Researcher: The target is a bacterial glutamyl-tRNA amidotransferase, or one domain of it: MLIDDIKKRIIVAMKAKNTQERDILKVVLGDLQIQETRKGEALTDAESQQIIRKVIKGNNELLAAANDPAVAEKVGQENAILDSLLPQSLTPEQIVEALAPVADAVLAAGNDGQATGVAMKHLKSNGAEVQGQDVSAAVRQMRAG

The starting minibinder has 63 residues: PIFGGYSDEEVEYIVLLFYRRAKLYGRTDEDIRIYAKNFPPDPEESEAFYRYLIEVIRELDAQ

Predicted starting complex, target first:
Amino acid sequence: MLIDDIKKRIIVAMKAKNTQERDILKVVLGDLQIQETRKGEALTDAESQQIIRKVIKGNNELLAAANDPAVAEKVGQENAILDSLLPQSLTPEQIVEALAPVADAVLAAGNDGQATGVAMKHLKSNGAEVQGQDVSAAVRQMRAG
Amino acid sequence: PIFGGYSDEEVEYIVLLFYRRAKLYGRTDEDIRIYAKNFPPDPEESEAFYRYLIEVIRELDAQ
């Protein structure tokens, strides 16, 4: 359970005197506990991950509006911690590299949608963790060149 | 910053985290009490910590 992993990680952060990690993880634990109370039962890992992704999205909005570099640095560090709780997703650049074995099929597809389908099939068969928007971006980058 | 085990800088960051929870996620005073139970090293400080957070959030909202 992701909640249990967060609790363990809070203990590790306390022992390491990593105060920012301690505090952001304690706040996230509270976010999840509130949602468990509203649901009336334990969250699935997928539900917990979605809540964490919403926190990251909110932080990205703060970064886009930030005028103070010190605030932007702290919010960016929060996102690094939060991303580490999620399954690791490949970046578009990493996806382009992962698609090298099927690059010919991706380029030969009739349109970007068909190419994305070829790419997604290959990435899933290799067990890669990807977001659909990143796969689409990678495919468009490959086909533009 | 009156809570044992937290520096002034730590309290400032914690306040910012909770203020963002109130403003971005619409957390109620009751929700903030849930967070406040997880934070002070001494559980006896949880009520004082909650009251401090609520007061500071209200002051920031008044700006």
């Amino acid at each position: 359970m992701l909640i249990d992993d967060i609790k363990k990680r809070i203990i590790v952060a306390m022992k390491a005197k990593n105060t920012q990690e301690r505090d952001i993880l304690k706040v996230v634990l509270g976010d999840l506990q509130i949602q468990e109370t509203r649901k009336g039962e334990a969250l699935t890992d997928a539900e917990s991950q979605q809540i964490i992704r919403k926190v990251i999205k909110g932080n990205n909005e703060l970064l886009a509006a930030a005028n103070d570099p010190a605030v932007a640095e702290k919010v960016g560090q929060e996102n690094a911690i939060l991303d580490s709780l999620l399954p690791q997703s490949l970046t578009p650049e990493q996806i382009v590299e992962a698609l090298a074995p099927v690059a010919d099929a991706v380029l030969a597809a009739g349109n970007d949608g068909q190419a994305t389908g070829v790419a997604m099939k290959h990435l899933k068969s290799n067990g890669a963790e990807v977001q659909g928007q990143d796969v689409s971006a990678a495919v468009r980058q490959m086909r533009a060149g | 910053p009156i809570f044992g085990g937290y520096s002034d800088e730590e309290v400032e960051y914690i306040v910012l985290l909770f203020y963002r929870r109130a403003k971005l996620y619409g957390r109620t005073d009751e929700d903030i009490r849930i967070y406040a139970k997880n934070f002070p090293p001494d559980p006896e400080e949880s009520e004082a910590f909650y009251r401090y957070l609520i007061e500071v959030i209200r002051e920031l909202d008044a700006q």

Where does it sit?

Modeller: On a helical surface where the target's nonpolar V27, I34 and L62 lie among charged residues, including R22, K26, D31 and R38. Every structure and change in binding here is predicted, not measured.

Researcher: Call the best design so far the template. Binder E10 touches target T19 and forms a salt bridge with R22, while binder F39 rests on target D23, K26 and V27. Tell me if E10S with F39P compromises binding.

Modeller: Yes, predicted binding is severely compromised, and no reliable pose emerges. Losing the charge pair, losing the ring or distorting the second helix with proline could each contribute.

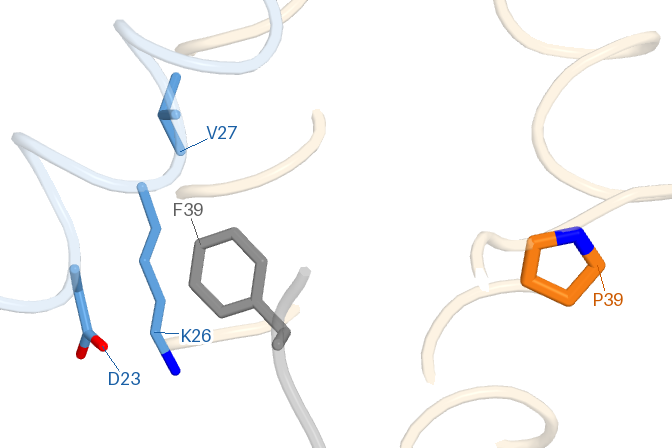
F39P is overlaid on the template's pose beside target D23, K26 and V27, with the old side chain gray, the new orange and the target's residues blue. In every panel, a dashed line is a polar contact in that particular model; the description keeps to bonds found in a majority of the models.

Researcher: Binder D31, in the second helix, touches target I34 and pairs with R38. Would the D31N mutant bind less well than the template?

Modeller: Yes, far less well in the prediction, with no dependable placement. Asparagine is similar in size but neutral, which suggests the charge matters.

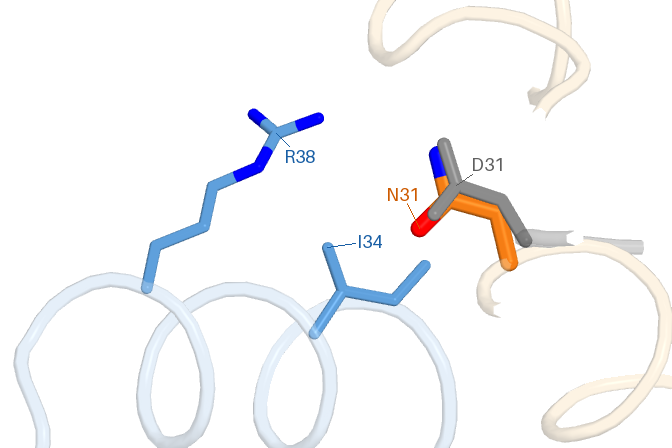
Binder D31N is shown with target I34 and R38.

Researcher: Binder L17, R21 and Y35 all touch target V27. The arginine also pairs with target D31, and the tyrosine meets target G30, D31 and I34. Is binding worse or better with L17W, R21N and Y35T?

Modeller: Neither; it is predicted to be about unchanged. The tryptophan spans target I24, V27 and E78, the asparagine hydrogen-bonds to target D31, and the threonine keeps only G30. Gains may offset losses, and the template stays.

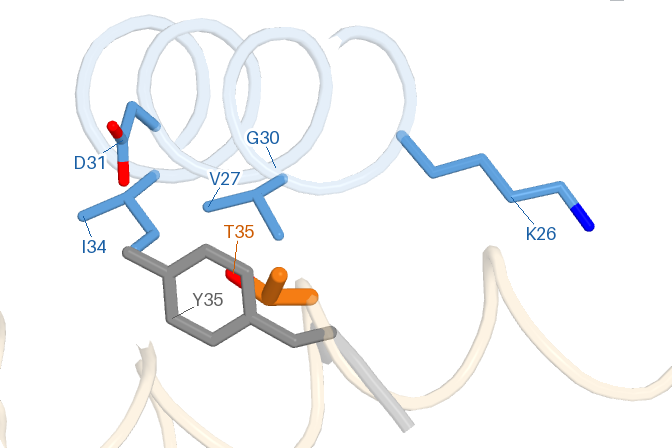
Y35T is shown with target K26, V27, G30, D31 and I34.

Researcher: Binder E9 has no steady contact. Binder R27, in a loop, pairs with target D31, touches target I34 and lies near R38. Can E9N with R27Y out-bind the template?

Modeller: No, it is predicted to fall far short. Without a trustworthy pose, neither swap can be singled out.

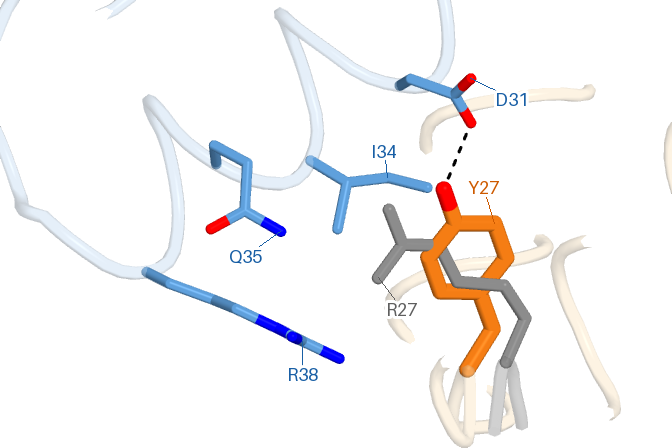
R27Y is shown with target D31, I34, Q35 and R38.

Researcher: Binder loop residue Y6 leans on target R22, and binder F39 on target D23, K26 and V27. Relative to the template, is Y6A with F39V tighter or looser?

Modeller: Much looser, as modelled, and its position is uncertain. Replacing both rings with smaller groups probably removes too much packing.

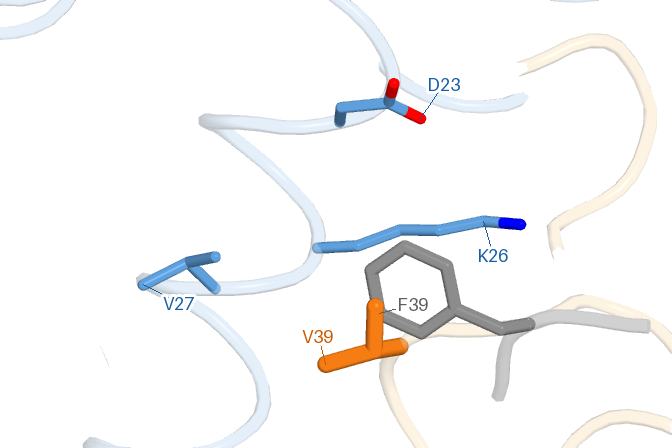
F39V is shown with target D23, K26 and V27.

Researcher: Binder R20, in the first helix, touches target L62 and pairs with E78. Tell me if R20T compromises binding.

Modeller: Yes, computed binding weakens. Threonine still meets L62 but loses the salt bridge, so arginine's reach or charge probably helps.

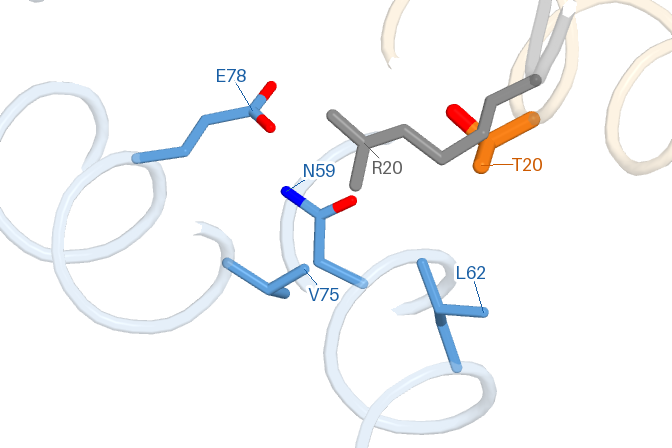
R20T is shown with target N59, L62, V75 and E78.

Researcher: Binder N38, in the second helix, hydrogen-bonds to target K26 and Q33. Would N38I bind less well than the template?

Modeller: No, it is predicted to bind better, and becomes the template. Isoleucine lies against target K26 and L29, where nonpolar packing apparently outweighs the hydrogen bonds.

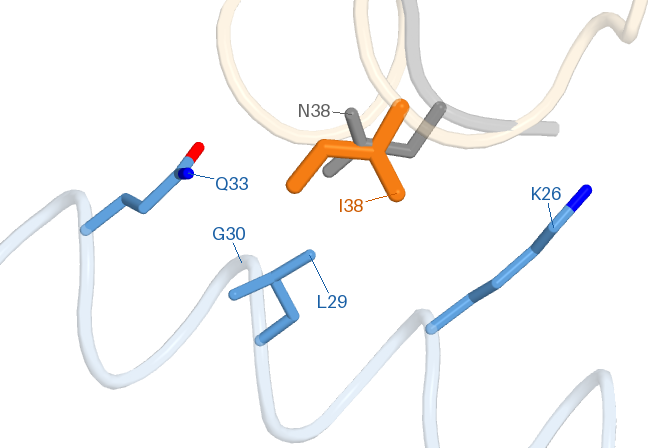
N38I is shown with target K26, L29, G30 and Q33.

Researcher: With binder I38 now against target K26 and L29, is binding worse or better with I38V?

Modeller: Worse, by prediction. Valine keeps the same neighbours, so the contacts don't explain it; being a carbon smaller, it may fit this template less snugly.

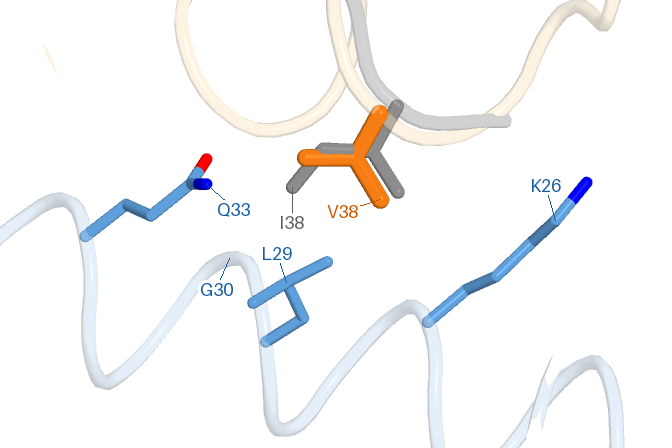
I38V is shown with target K26, L29, G30 and Q33.

Researcher: In the binder's first helix, F18 touches target V27, and Y25 grazes target K54, V55 and G58. Can F18V with Y25F out-bind the template?

Modeller: Yes, by a large predicted margin, and both swaps carry forward. Binder V18 has no steady contact, but F25 and L24 settle onto target K54 and V55, and binder R21 reaches V55 too. Shedding the hydroxyl may suit this nonpolar patch, though neither swap is tested alone.

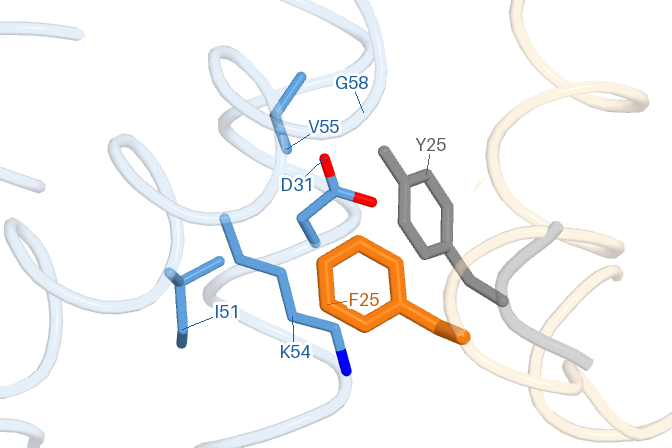
Y25F is shown with target D31, I51, K54, V55 and G58.

Researcher: Binder R27 still pairs with target D31, beside target I34 and R38. Relative to this template, is R27Y alone tighter or looser?

Modeller: Neither; predicted affinity roughly matches, and the template stays. Tyrosine hydrogen-bonds to target D31 and lies against target I34 and R38, perhaps making up for the salt bridge. The earlier collapse may therefore reflect E9N, the combination or the older template.

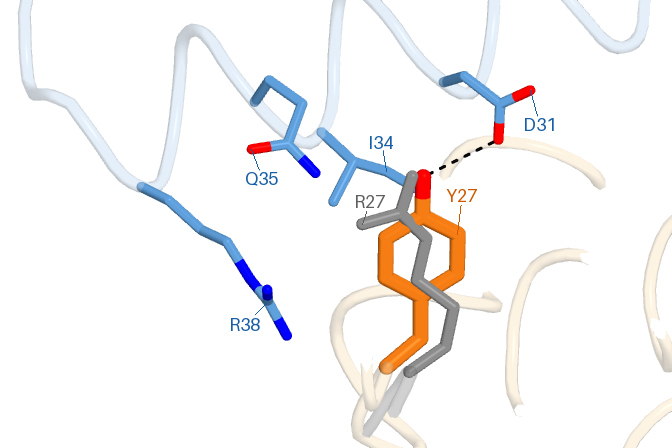
R27Y is shown with target D31, I34, Q35 and R38.

Researcher: Binder D31 still meets target I34 and pairs with R38. Tell me if D31T compromises binding.

Modeller: Yes, modelled binding drops sharply. Threonine keeps the packing but loses the salt bridge, which, as with asparagine, points to the negative charge.

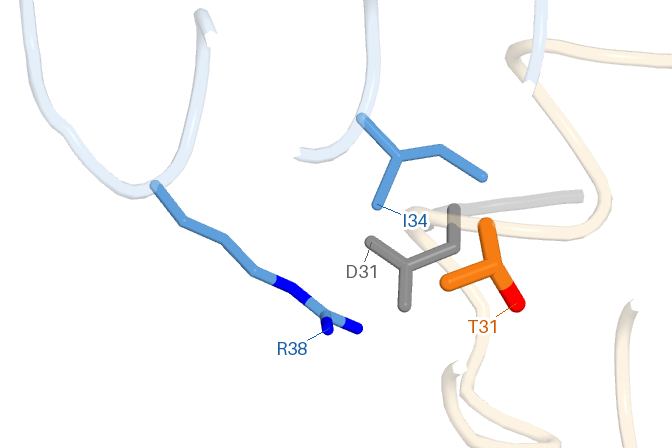
Binder D31T is shown with target I34 and R38.

Researcher: Would R27P, replacing the binder arginine beside target D31, I34 and R38, bind less well than the template?

Modeller: Yes, it is expected to bind less well. Proline only brushes R38. Unlike arginine or tyrosine, it offers target D31 no hydrogen bond, and it may constrain the loop.

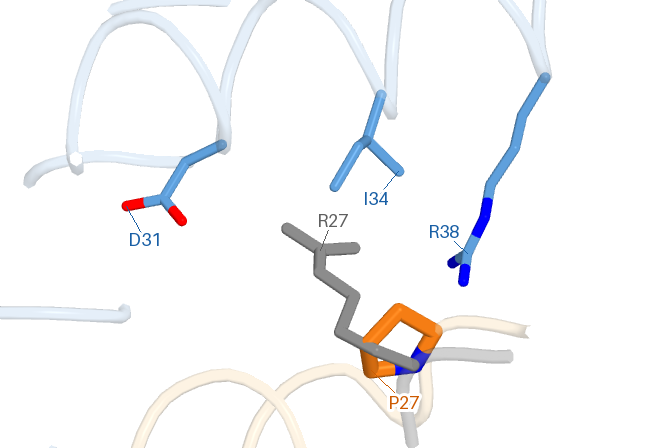
R27P is shown with target D31, I34 and R38.

Researcher: Binder R20 now touches just target L62, and binder I38 meets target K26 and L29. Is binding worse or better with R20G and I38V?

Modeller: Worse, as computed. Glycine has no steady contact, and valine keeps only K26. Lost packing and glycine's tendency to loosen helices could both contribute.

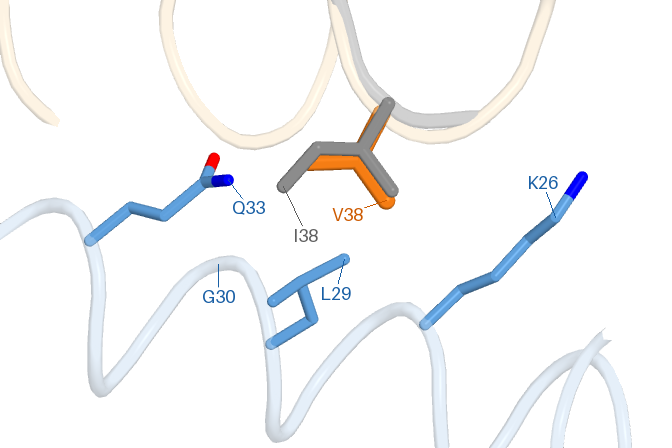
I38V is shown with target K26, L29, G30 and Q33.

Researcher: Binder G26, in a loop, and V56, in its third helix, have no steady target contacts. Can G26K with V56E out-bind the template?

Modeller: No, the prediction is about a tie, so the template stays. Neither new side chain engages the target, which probably explains the tolerance.

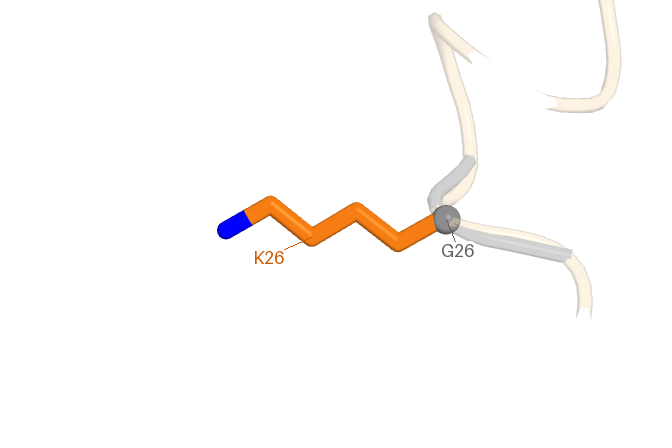
G26K is shown with no target residue near enough to draw.

Researcher: Binder R21 touches target V27 and V55 and pairs with target D31. The binder's own D31 meets target I34 and R38. Is R21M with D31Y tighter or looser than the template?

Modeller: Far looser, by prediction. Methionine keeps V27 and V55, while tyrosine touches target I34 and hydrogen-bonds to Q35. Both positions lose their salt bridges, as does binder R27, and packing apparently cannot compensate.

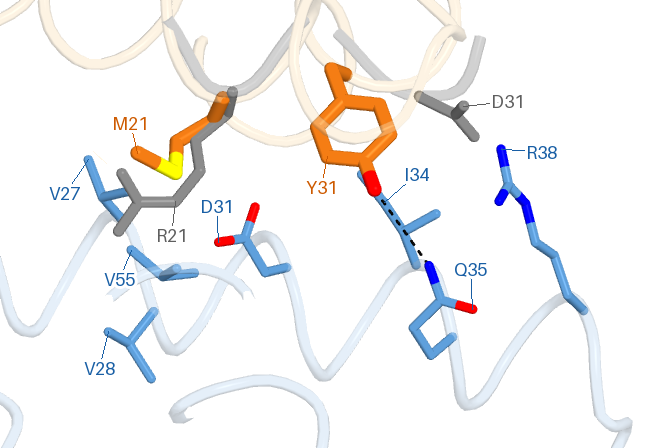
Binder R21M and D31Y are shown with target V27, D31, I34, Q35, R38 and V55.

Researcher: Binder G4 and P40, in loops, and R33, in its second helix, lack steady target contacts. Tell me if G4K, R33K and P40Y together compromise binding.

Modeller: They don't; they strengthen predicted binding and join the template. None engages the target steadily. Elsewhere, binder Y6 gains target D23 and binder E10 gains target T19, while other contacts fade. The effect may be indirect, but the contacts don't settle why.

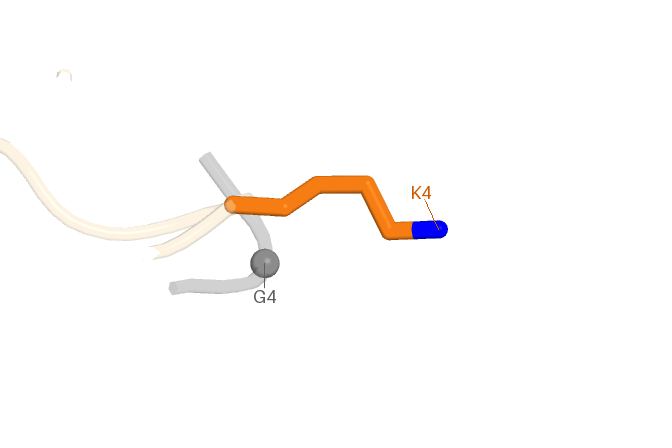
G4K is shown with no target residue near enough to draw.

Researcher: Binder I38 still rests on target K26 and L29. Would I38V bind less well than this template?

Modeller: No, about as well in the model, and isoleucine stays. Valine keeps both neighbours, and binder I34 and Y35 pick up target Q33 and D31 respectively. The cost of the smaller side chain seems to depend on its surroundings.

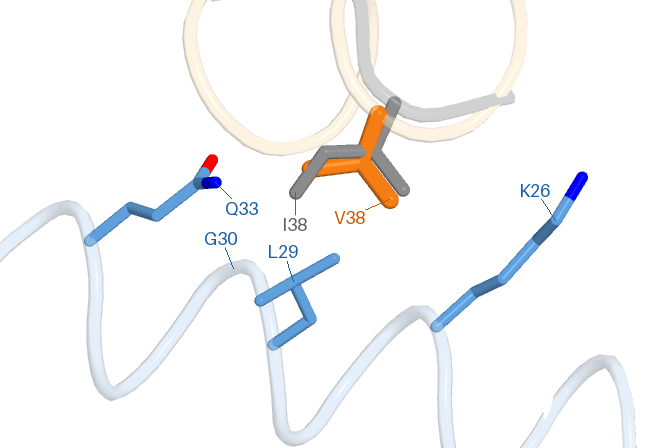
I38V is shown with target K26, L29, G30 and Q33.

Researcher: Binder Y6 meets target R22, D23 and K26, and binder R20 touches target L62. Binder Y35 covers target V27, G30 and I34 and hydrogen-bonds to target D31. Is binding worse or better with Y6K, R20M and Y35F?

Modeller: Predicted binding is worse. Lysine puts positive charge near target R22, methionine touches target L62 and V75, and phenylalanine packs without the hydrogen bond. Repulsion or the missing hydroxyls may be responsible, but the swaps can't be separated.

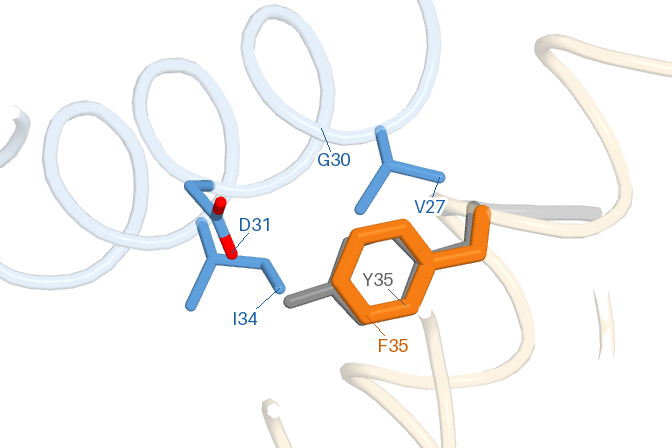
Y35F is shown with target V27, G30, D31 and I34.

Researcher: Which design comes out best overall?

Modeller: The one carrying G4K, F18V, Y25F, R33K, N38I and P40Y, predicted to bind far better than the start: PIFKGYSDEEVEYIVLLVYRRAKLFGRTDEDIKIYAKIFYPDPEESEAFYRYLIEVIRELDAQ

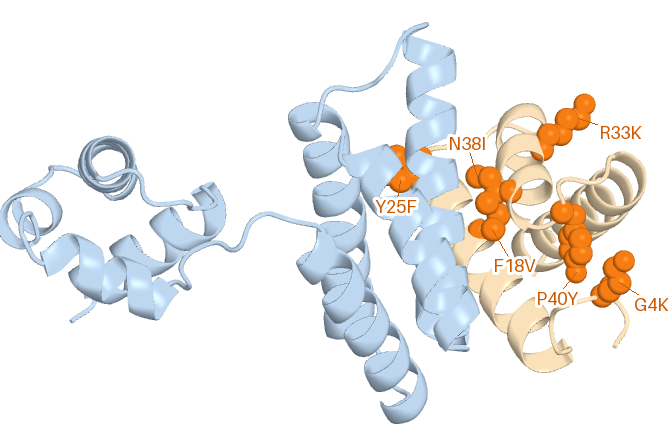
The final complex shows the target in pale blue and the binder in pale orange, with side chains that differ from the start as orange spheres.

Researcher: What does this target want from a binder?

Modeller: The predictions favor nonpolar packing bordered by matched charges. The clearest preference is aspartate at binder position 31, facing target R38. Target D31 is met by binder R21, R27 and Y35, though neutral hydrogen-bond donors can sometimes replace an arginine.

For packing, they favor binder L17, Y35 and F39 around target V27, isoleucine at binder 38 against target K26 and L29, and binder L24 and F25, in the company of V18, against target K54 and V55. They also favor keeping binder R20 beside target L62, and binder Y6 and E10 beside target R22.

They argue against neutralizing binder D31, shortening R20 or putting proline at 27. Less certainly, because the evidence comes from combined swaps, they disfavor removing the binder's rings at 6 and 39 or placing positive charge next to target R22.